The target was the outer membrane chaperone Skp (OmpH) from Spirochaeta thermophila, or possibly one domain of it. Its site was a largely helical surface with nonpolar side chains flanked by polar and charged ones, and a 76-residue minibinder with three helices was set against it.

Target sequence: MKRILIFVTGLLLLGSTIAPGEELITVAVVDINRVAMAFFRNSSAVREIERFKTEIQEEVNRLTAEIKALQEQKLQAQEAGNEERALTLDQQIYQKTQYLRDYYRVKTQQLEERQRKLTESSTFLQELKNALEYVAETHGFSVIFKSTDPDLLWWHKEVDITDLVIERLMGSAR

Starting binder sequence: SSEKETRIMRLIQQIFLQLAGEDPDIIQMLLDRFFRVIGSGDEEALRRFQEKVQEILDYVRNNGGDYDVIREIIRR

Backbone model:
């Protein structure tokens, strides 16, 4: 009886001391392409550029519709034999068409300059490095591989830190 | 090389903004090539890739982004 109890107790203590060895060196994987695309799409720079593009398109549409309406009025004036009105409308069409071309040229130049300025301050690679370090240190990973590496054939989903890295980057970008 | 990598990434971001996400395959191709090149440690490959990314940006600014032309530049 006493010898059996000693062996059972020793087995339980040995079982408690046999923790998984994965805490010695642990590997993470990350889909860096997914991380980069998430960062690009969710930046305030993208929202600002999209808003500016929308404003340009709305004004181009408005001016185009006005030119089309003037062209229709010119056709009606010509069909009615009113050449004085047709000439006046032709001058208005010409002036508004030139304004549209100048507007588009100036606004596309402004858009390109804004895109350049918004990306010149970008520190994505430094932020990515910092996020990878933070996630690795916080979760106890020793090394990180790209999940898109063709030599990586399989990994457990628990070592995929892609979503954690995205979360960290989105928080630091604010 | 870290400064060159940063400059290349900023060029890729400018291409992304110029294309407005209309073709995610182009940006995916550029990112795949970028991370392979920096992982190789080959500085000449990095320099050639920087020139290629600049060529794509110049093309997109001037031509509105014909995607077949851009793909061909990447493949060269």
């Amino acid at each position: 009886m006493k010898r059996i109890l000693i062996f059972v107790t020793g087995l339980l203590l040995l079982g408690s001391t046999i923790a998984p060895g994965e805490e010695l060196i642990t590997v993470a994987v990350v889909d860096i392409n997914r991380v980069a695309m998430a960062f690009f799409r969710n930046s305030s720079a993208v929202r600002e550029i999209e808003r500016f593009k929308t404003e340009i398109q709305e004004e181009v549409n408005r001016l185009t519709a006005e030119i089309k309406a003037l062209q229709e009025q010119k056709l009606q004036a010509q069909e009615a034999g009113n050449e004085e009105r047709a000439l006046t409308l032709d001058q208005q069409i010409y002036q508004k068409t030139q304004y549209l071309r100048d507007y588009y040229r100036v606004k596309t130049q402004q858009l390109e300059e804004r895109q350049r300025k918004l990306t010149e301050s970008s520190t994505f690679l430094q932020e990515l490095k910092n996020a990878l370090e933070y996630v690795a240190e916080t979760h106890g990973f020793s090394v990180i591989f790209k999940s898109t590496d063709p030599d990586l054939l399989w990994w457990h989903k628990e070592v995929d830190i892609t979503d954690l890295v995205i979360e960290r980057l989105m928080g630091s970008a604010r | 090389s870290s400064e060159k990598e940063t400059r290349i990434m900023r060029l890729i971001q400018q291409i992304f903004l110029q294309l407005a996400g209309e073709d995610p395959d182009i940006i995916q191709m550029l990112l795949d090539r970028f991370f392979r090149v920096i992982g190789s440690g080959d500085e000449e490959a990095l320099r050639r890739f920087q020139e290629k990314v600049q060529e794509i940006l110049d093309y997109v600014r001037n031509n509105g982004g014909d995607y077949d032309v851009i793909r061909e530049i990447i493949r060269r």

The binder's first helix lay across target F40, V46 and I49 and along the stretch from Q115 to L125, while its second helix met target I32 to M37. All structures here were modelled, and every verdict on binding is a prediction from those models, not a measurement. Each variant was made from the current lead, initially the starting design, and all substitutions were in the binder.

Judged against the starting design, the predicted hold of R10Q+F16W+L17Y+F35L on the target was far looser. Binder R10 had hydrogen bonded to the backbone of target E120 and S122, while F16, L17 and F35 had covered target F40, V46 and I32, respectively. The variant could not be placed reliably, and no single substitution could be blamed.

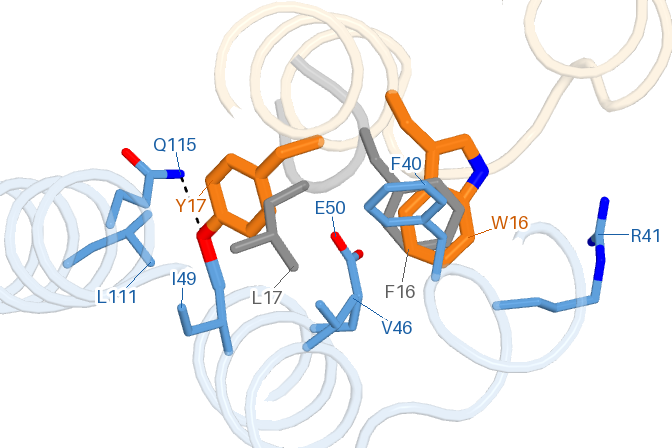
L17Y and F16W near target F40, R41, V46 and I49, with old side chains gray, new ones orange and target residues blue. Here and below, any dashes link polar atoms that lie close in one sampled model; the text follows the consensus of the predictions, so the two can differ.

Q13R+Q14R+L17T+D32V shifted predicted binding very unfavorably. The binder's glutamines had hydrogen bonded to target S122 and T119, and L17 had rested against target V46 and I49. Longer, charged arginines and a small polar threonine may have fitted poorly, but the model offered no dependable arrangement to inspect.

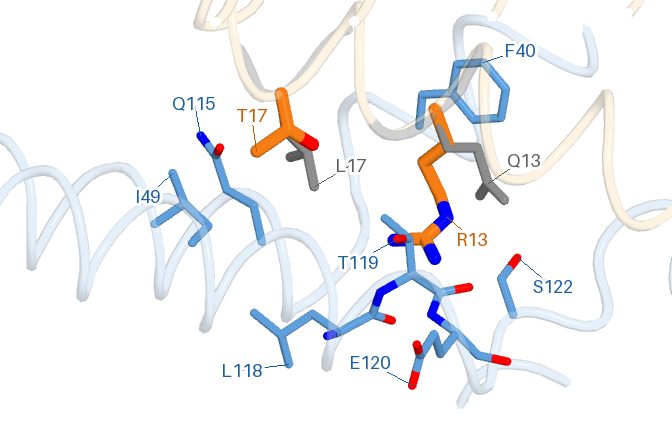
Q13R and L17T overlaid on the starting pose, near target F40, I49, T119 and S122.

The modelled grip of M9L+R10F+F35L+R61K loosened greatly. Binder M9 had nestled against target F40, F124 and L125, and R61 against target E112. Phenylalanine cannot make arginine's side-chain hydrogen bonds at position 10, but with the binder's placement again uncertain, the cause stayed open.

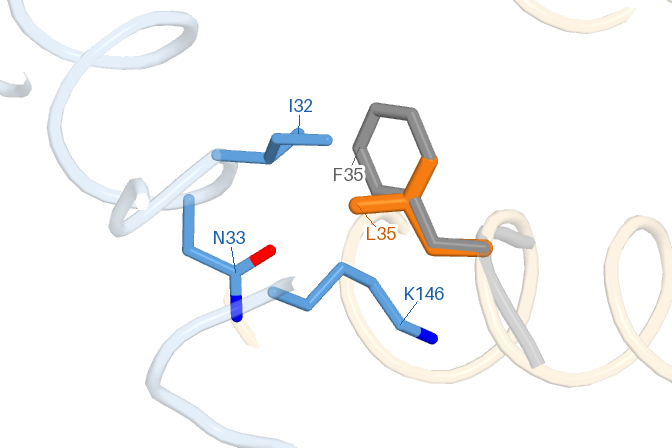
F35L overlaid on the starting pose, near target I32, N33 and K146.

Following F16Y, predicted affinity was about the same, and the starting design remained the lead. Tyrosine kept the contacts with target M37 and F40 but lost R41, and binder Q14 drew away from target R116. The added hydroxyl appeared tolerable but brought no benefit.

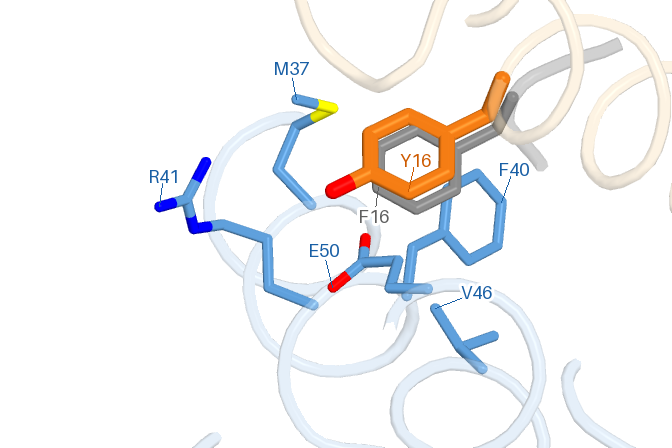
F16Y beside target M37, F40 and R41.

With S2F, the predicted hold on the target was firmer. Serine, in the binder's N-terminal loop, had made no lasting contact, whereas phenylalanine lay against target L125 and Q126. The ring probably extended the interface over nonpolar surface that serine had left uncovered. This variant became the current lead.

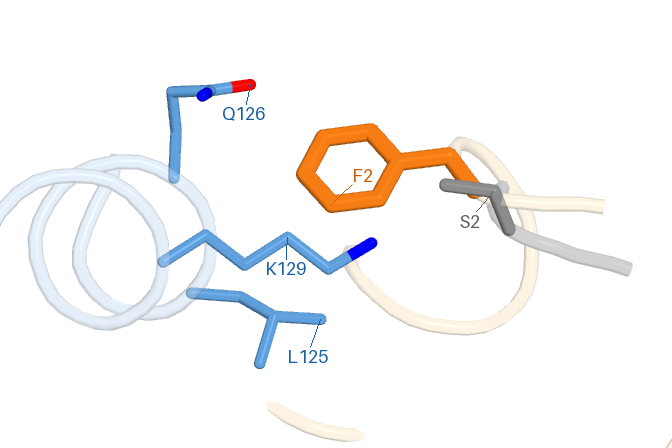
S2F beside target L125, Q126 and K129.

F35M, placed in that lead, shifted predicted binding unfavorably. Phenylalanine on the second helix had touched target I32 and L128, and methionine kept I32 but traded L128 for K146. Binder M9 also lost target F40, and binder L31 lost target A36, suggesting that the rigid ring had supported the surrounding packing better than a flexible chain could.

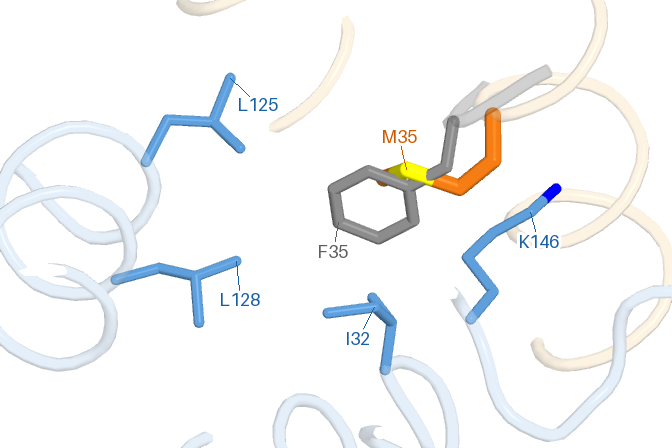
F35M among target I32, L125, L128 and K146.

The modelled grip of the Q13L variant neither tightened nor loosened appreciably, so the lead was unchanged. Leucine touched target F40 and T119, as glutamine had, but could not hydrogen bond to target S122. Either that bond contributed little or the more hydrophobic side chain made up for it.

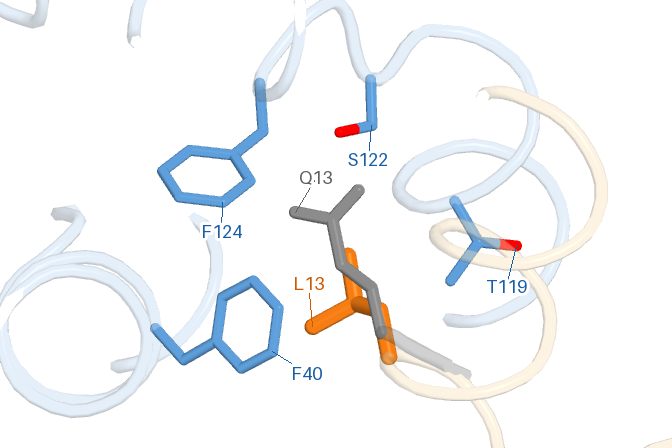
Q13L near target F40, T119 and S122.

Predicted affinity decreased following F16W. Tryptophan retained target M37, F40 and R41 and reached V46 too, while binder F35 gained target L125. The contacts therefore did not explain the decline, though the larger ring may have fitted awkwardly. Touching more residues need not make a better interface.

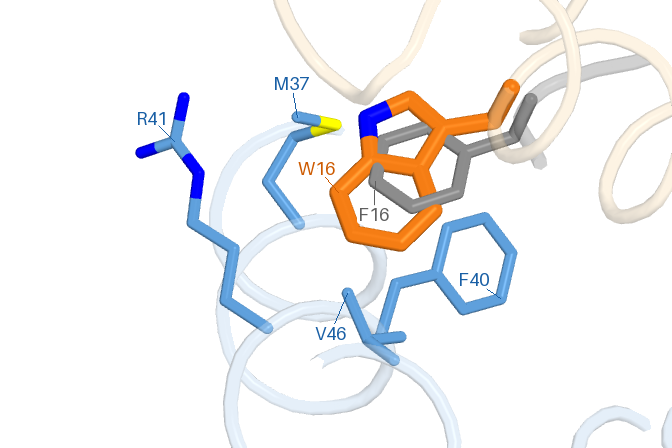
F16W among target M37, F40, R41 and V46.

Against the current lead, the hold of F16L was predicted to be looser. Leucine kept target M37 and F40 and lost R41, but tyrosine had done likewise without penalty. Taken together, the variants suggested that position 16 suited a single flat aromatic ring, with leucine too small and tryptophan too bulky.

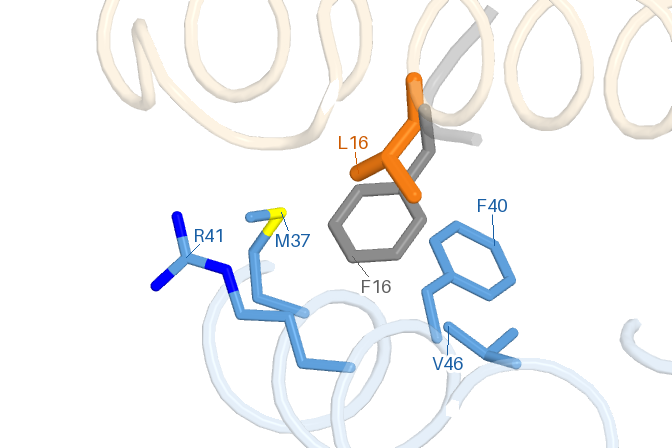
F16L near target M37, F40 and R41.

R10Y moved predicted binding sharply in the unfavorable direction. Arginine had lain along target T119, E120 and S122 and hydrogen bonded to the S122 backbone, whereas tyrosine touched only T119. Binder F16 also lost target R41, and binder L17 lost its backbone bond to target Q115. A long, flexible, positive donor seemed to suit this spot beside an acidic residue and a backbone carbonyl.

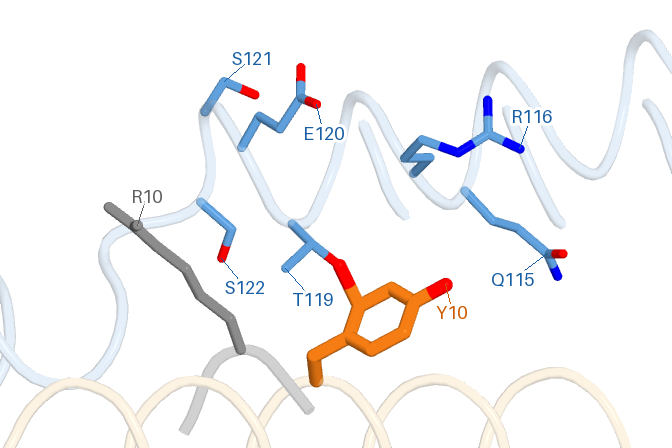
R10Y beside target T119, E120 and S122.

The modelled grip of the T6E variant tightened. Threonine had only grazed target S122 and L125. Glutamate rested against target T123 and L125 and hydrogen bonded to the backbone of F124, L125 and Q126. Backbone NH groups at the start of a helix lack partners within it, so the carboxylate probably capped this target helix. Binder I12 also gained target F40, and the variant became the current lead.

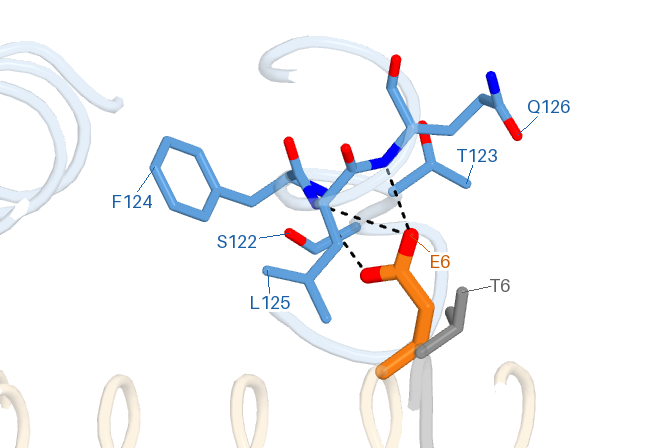
T6E beside target S122 through Q126.

Following M9F+G21P+P24D+G39D, predicted affinity increased over the current lead. Binder F9 kept methionine's contacts with target F40 and F124, gave up L125 and added A36 and F39, entering an aromatic cluster. On the second helix, D24 formed a salt bridge with target R41, which proline had only brushed, and D39 formed one with target K146, where glycine had lacked steady contact. Binder position 21 stayed off the interface. Fuller packing and complementary charges could both have helped, but their contributions were not separated. All four substitutions were carried forward.

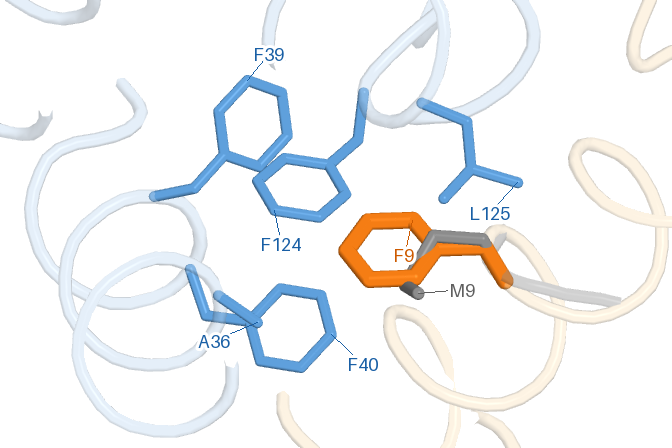
M9F among target A36, F39, F40, F124 and L125.

Relative to this new lead, the predicted hold of F35Y was looser. Phenylalanine now touched target I32, N33 and A36, but tyrosine kept only I32, and binder L31 lost target F40. The hydroxyl tolerated at position 16 may have found no room or partner here.

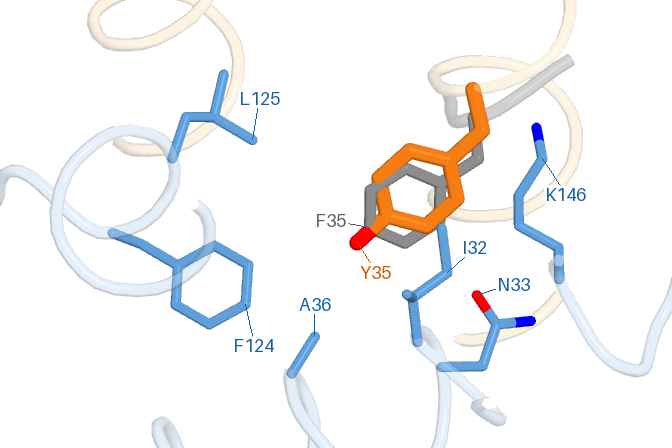
F35Y near target I32, N33 and A36.

F2E+Q14L+Q18D+D32S shifted predicted binding unfavorably. Binder E2 made none of phenylalanine's contacts with target L125, Q126 and K129. Binder L14 lost target R116 and the hydrogen bond to T119, while binder D18 kept a bond to target Q115 but lost the backbone bond to K53. Binder S32 still bonded to target N33. Removing the ring at position 2 was a plausible cause, given S2F, but was not isolated.

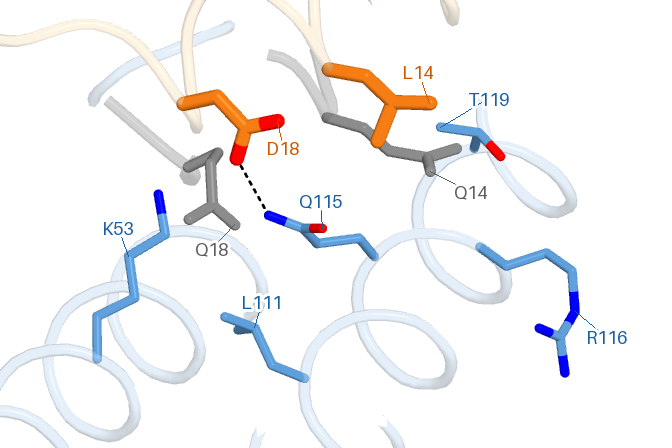
Q14L and Q18D near target K53, Q115, R116 and T119.

The modelled grip of Q14F+Q28R+F34Y+F35M loosened drastically. The substitutions removed binder Q14's hydrogen bond to target T119, altered a residue that had skimmed target N33 and M37, and changed the rings facing target L125 and I32. F35M had already been unfavorable alone, but without a trustworthy model of the complex its share was unknown.

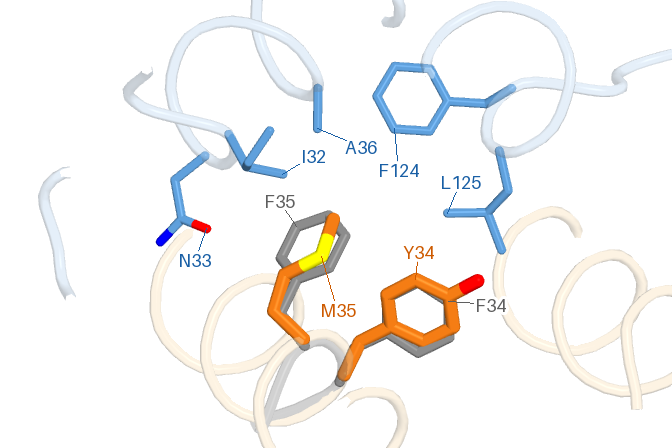
F35M and F34Y overlaid on the lead's pose, near target I32, A36 and L125.

Predicted affinity fell steeply following F9E. Glutamate still touched target F40 and F124 and picked up L125, but lost A36 and F39, and binder F2, E5 and E6 each lost some contact. Burying a carboxylate among aromatic rings probably cost it hydration without supplying a partner, unlike the glutamate at position 6.

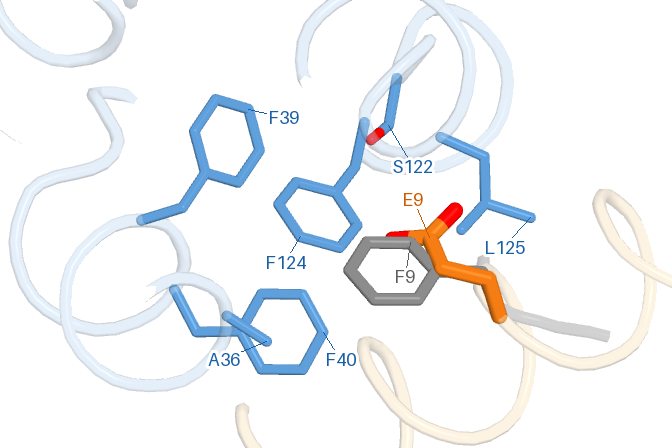
F9E among target A36, F39, F40 and F124.

Compared with the current lead, the hold of E5L was predicted to be looser. Glutamate had leaned against target L125, which leucine only grazed, and binder F2 lost target K129. The longer side chain may have reached better, so added hydrophobicity was no help here.

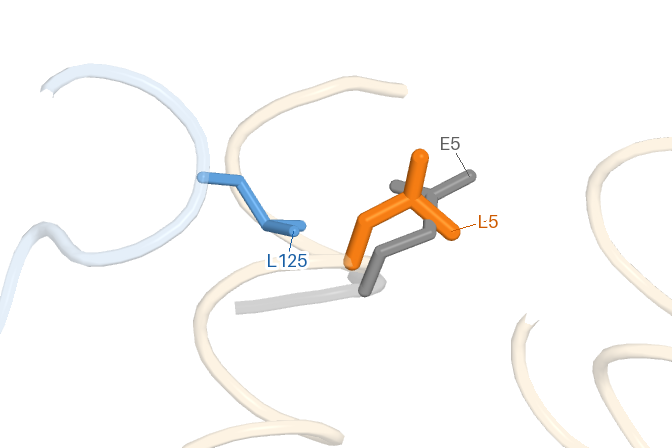
E5L beside target L125.

F35V also shifted predicted binding unfavorably. Valine lost target I32, N33 and A36 and touched only K146, while binder L31 lost target F40 and binder F34 lost target L125. As with methionine and tyrosine, neighboring contacts suffered, suggesting that phenylalanine's shape helped seat the second helix.

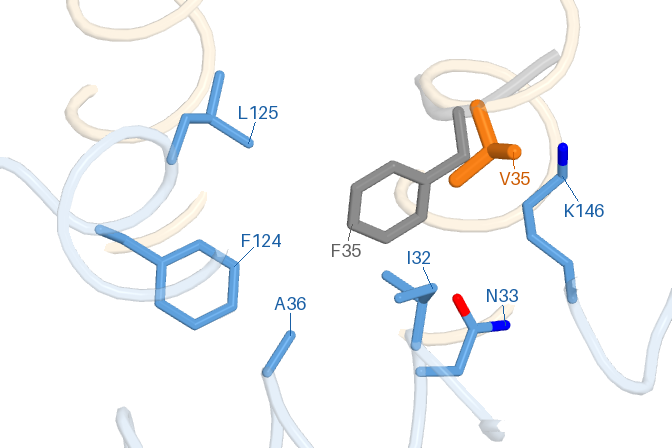
F35V near target I32, N33, A36 and K146.

The best design overall carried S2F+T6E+M9F+G21P+P24D+G39D. It was predicted to bind far better than the starting design, and its interface was modelled with confidence.

Final binder sequence: SFEKEERIFRLIQQIFLQLAPEDDDIIQMLLDRFFRVIDSGDEEALRRFQEKVQEILDYVRNNGGDYDVIREIIRR

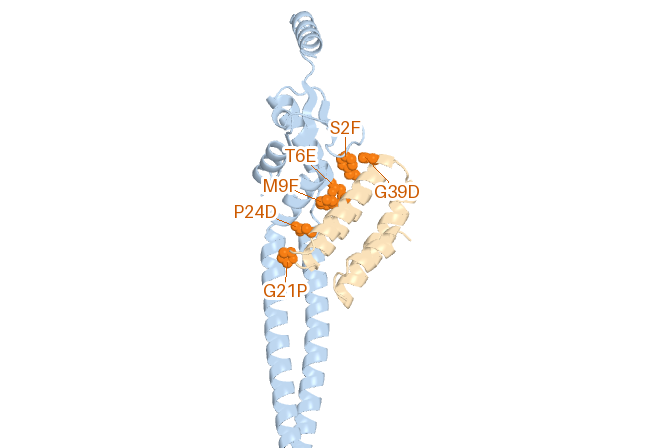
The final complex, with the target pale blue, the binder pale orange and the side chains that differ from the start as orange spheres.

For this target, the predictions favored a nonpolar core with precisely placed polar groups around it. The core called for a hydrophobic residue at binder position 9, phenylalanine in the best design, against target F39, F40 and F124. It also took phenylalanine or tyrosine at 16 over target M37 and F40, and phenylalanine at 35 beside target I32 and A36. Phenylalanine at 2 extended the interface over target L125.

Among polar groups, the models preferred glutamate at binder position 6 for the target's F124 to Q126 backbone, arginine at 10 for its S122 backbone, and glutamate over leucine at 5. Aspartates at 24 and 39 paired with target R41 and K146, though they were tested only within a group. Position 13 accepted glutamine or leucine. The predictions argued most strongly against a negative charge at 9 and tyrosine at 10, and also against resizing the ring at 16 to leucine or tryptophan, or replacing the one at 35 with methionine, tyrosine or valine.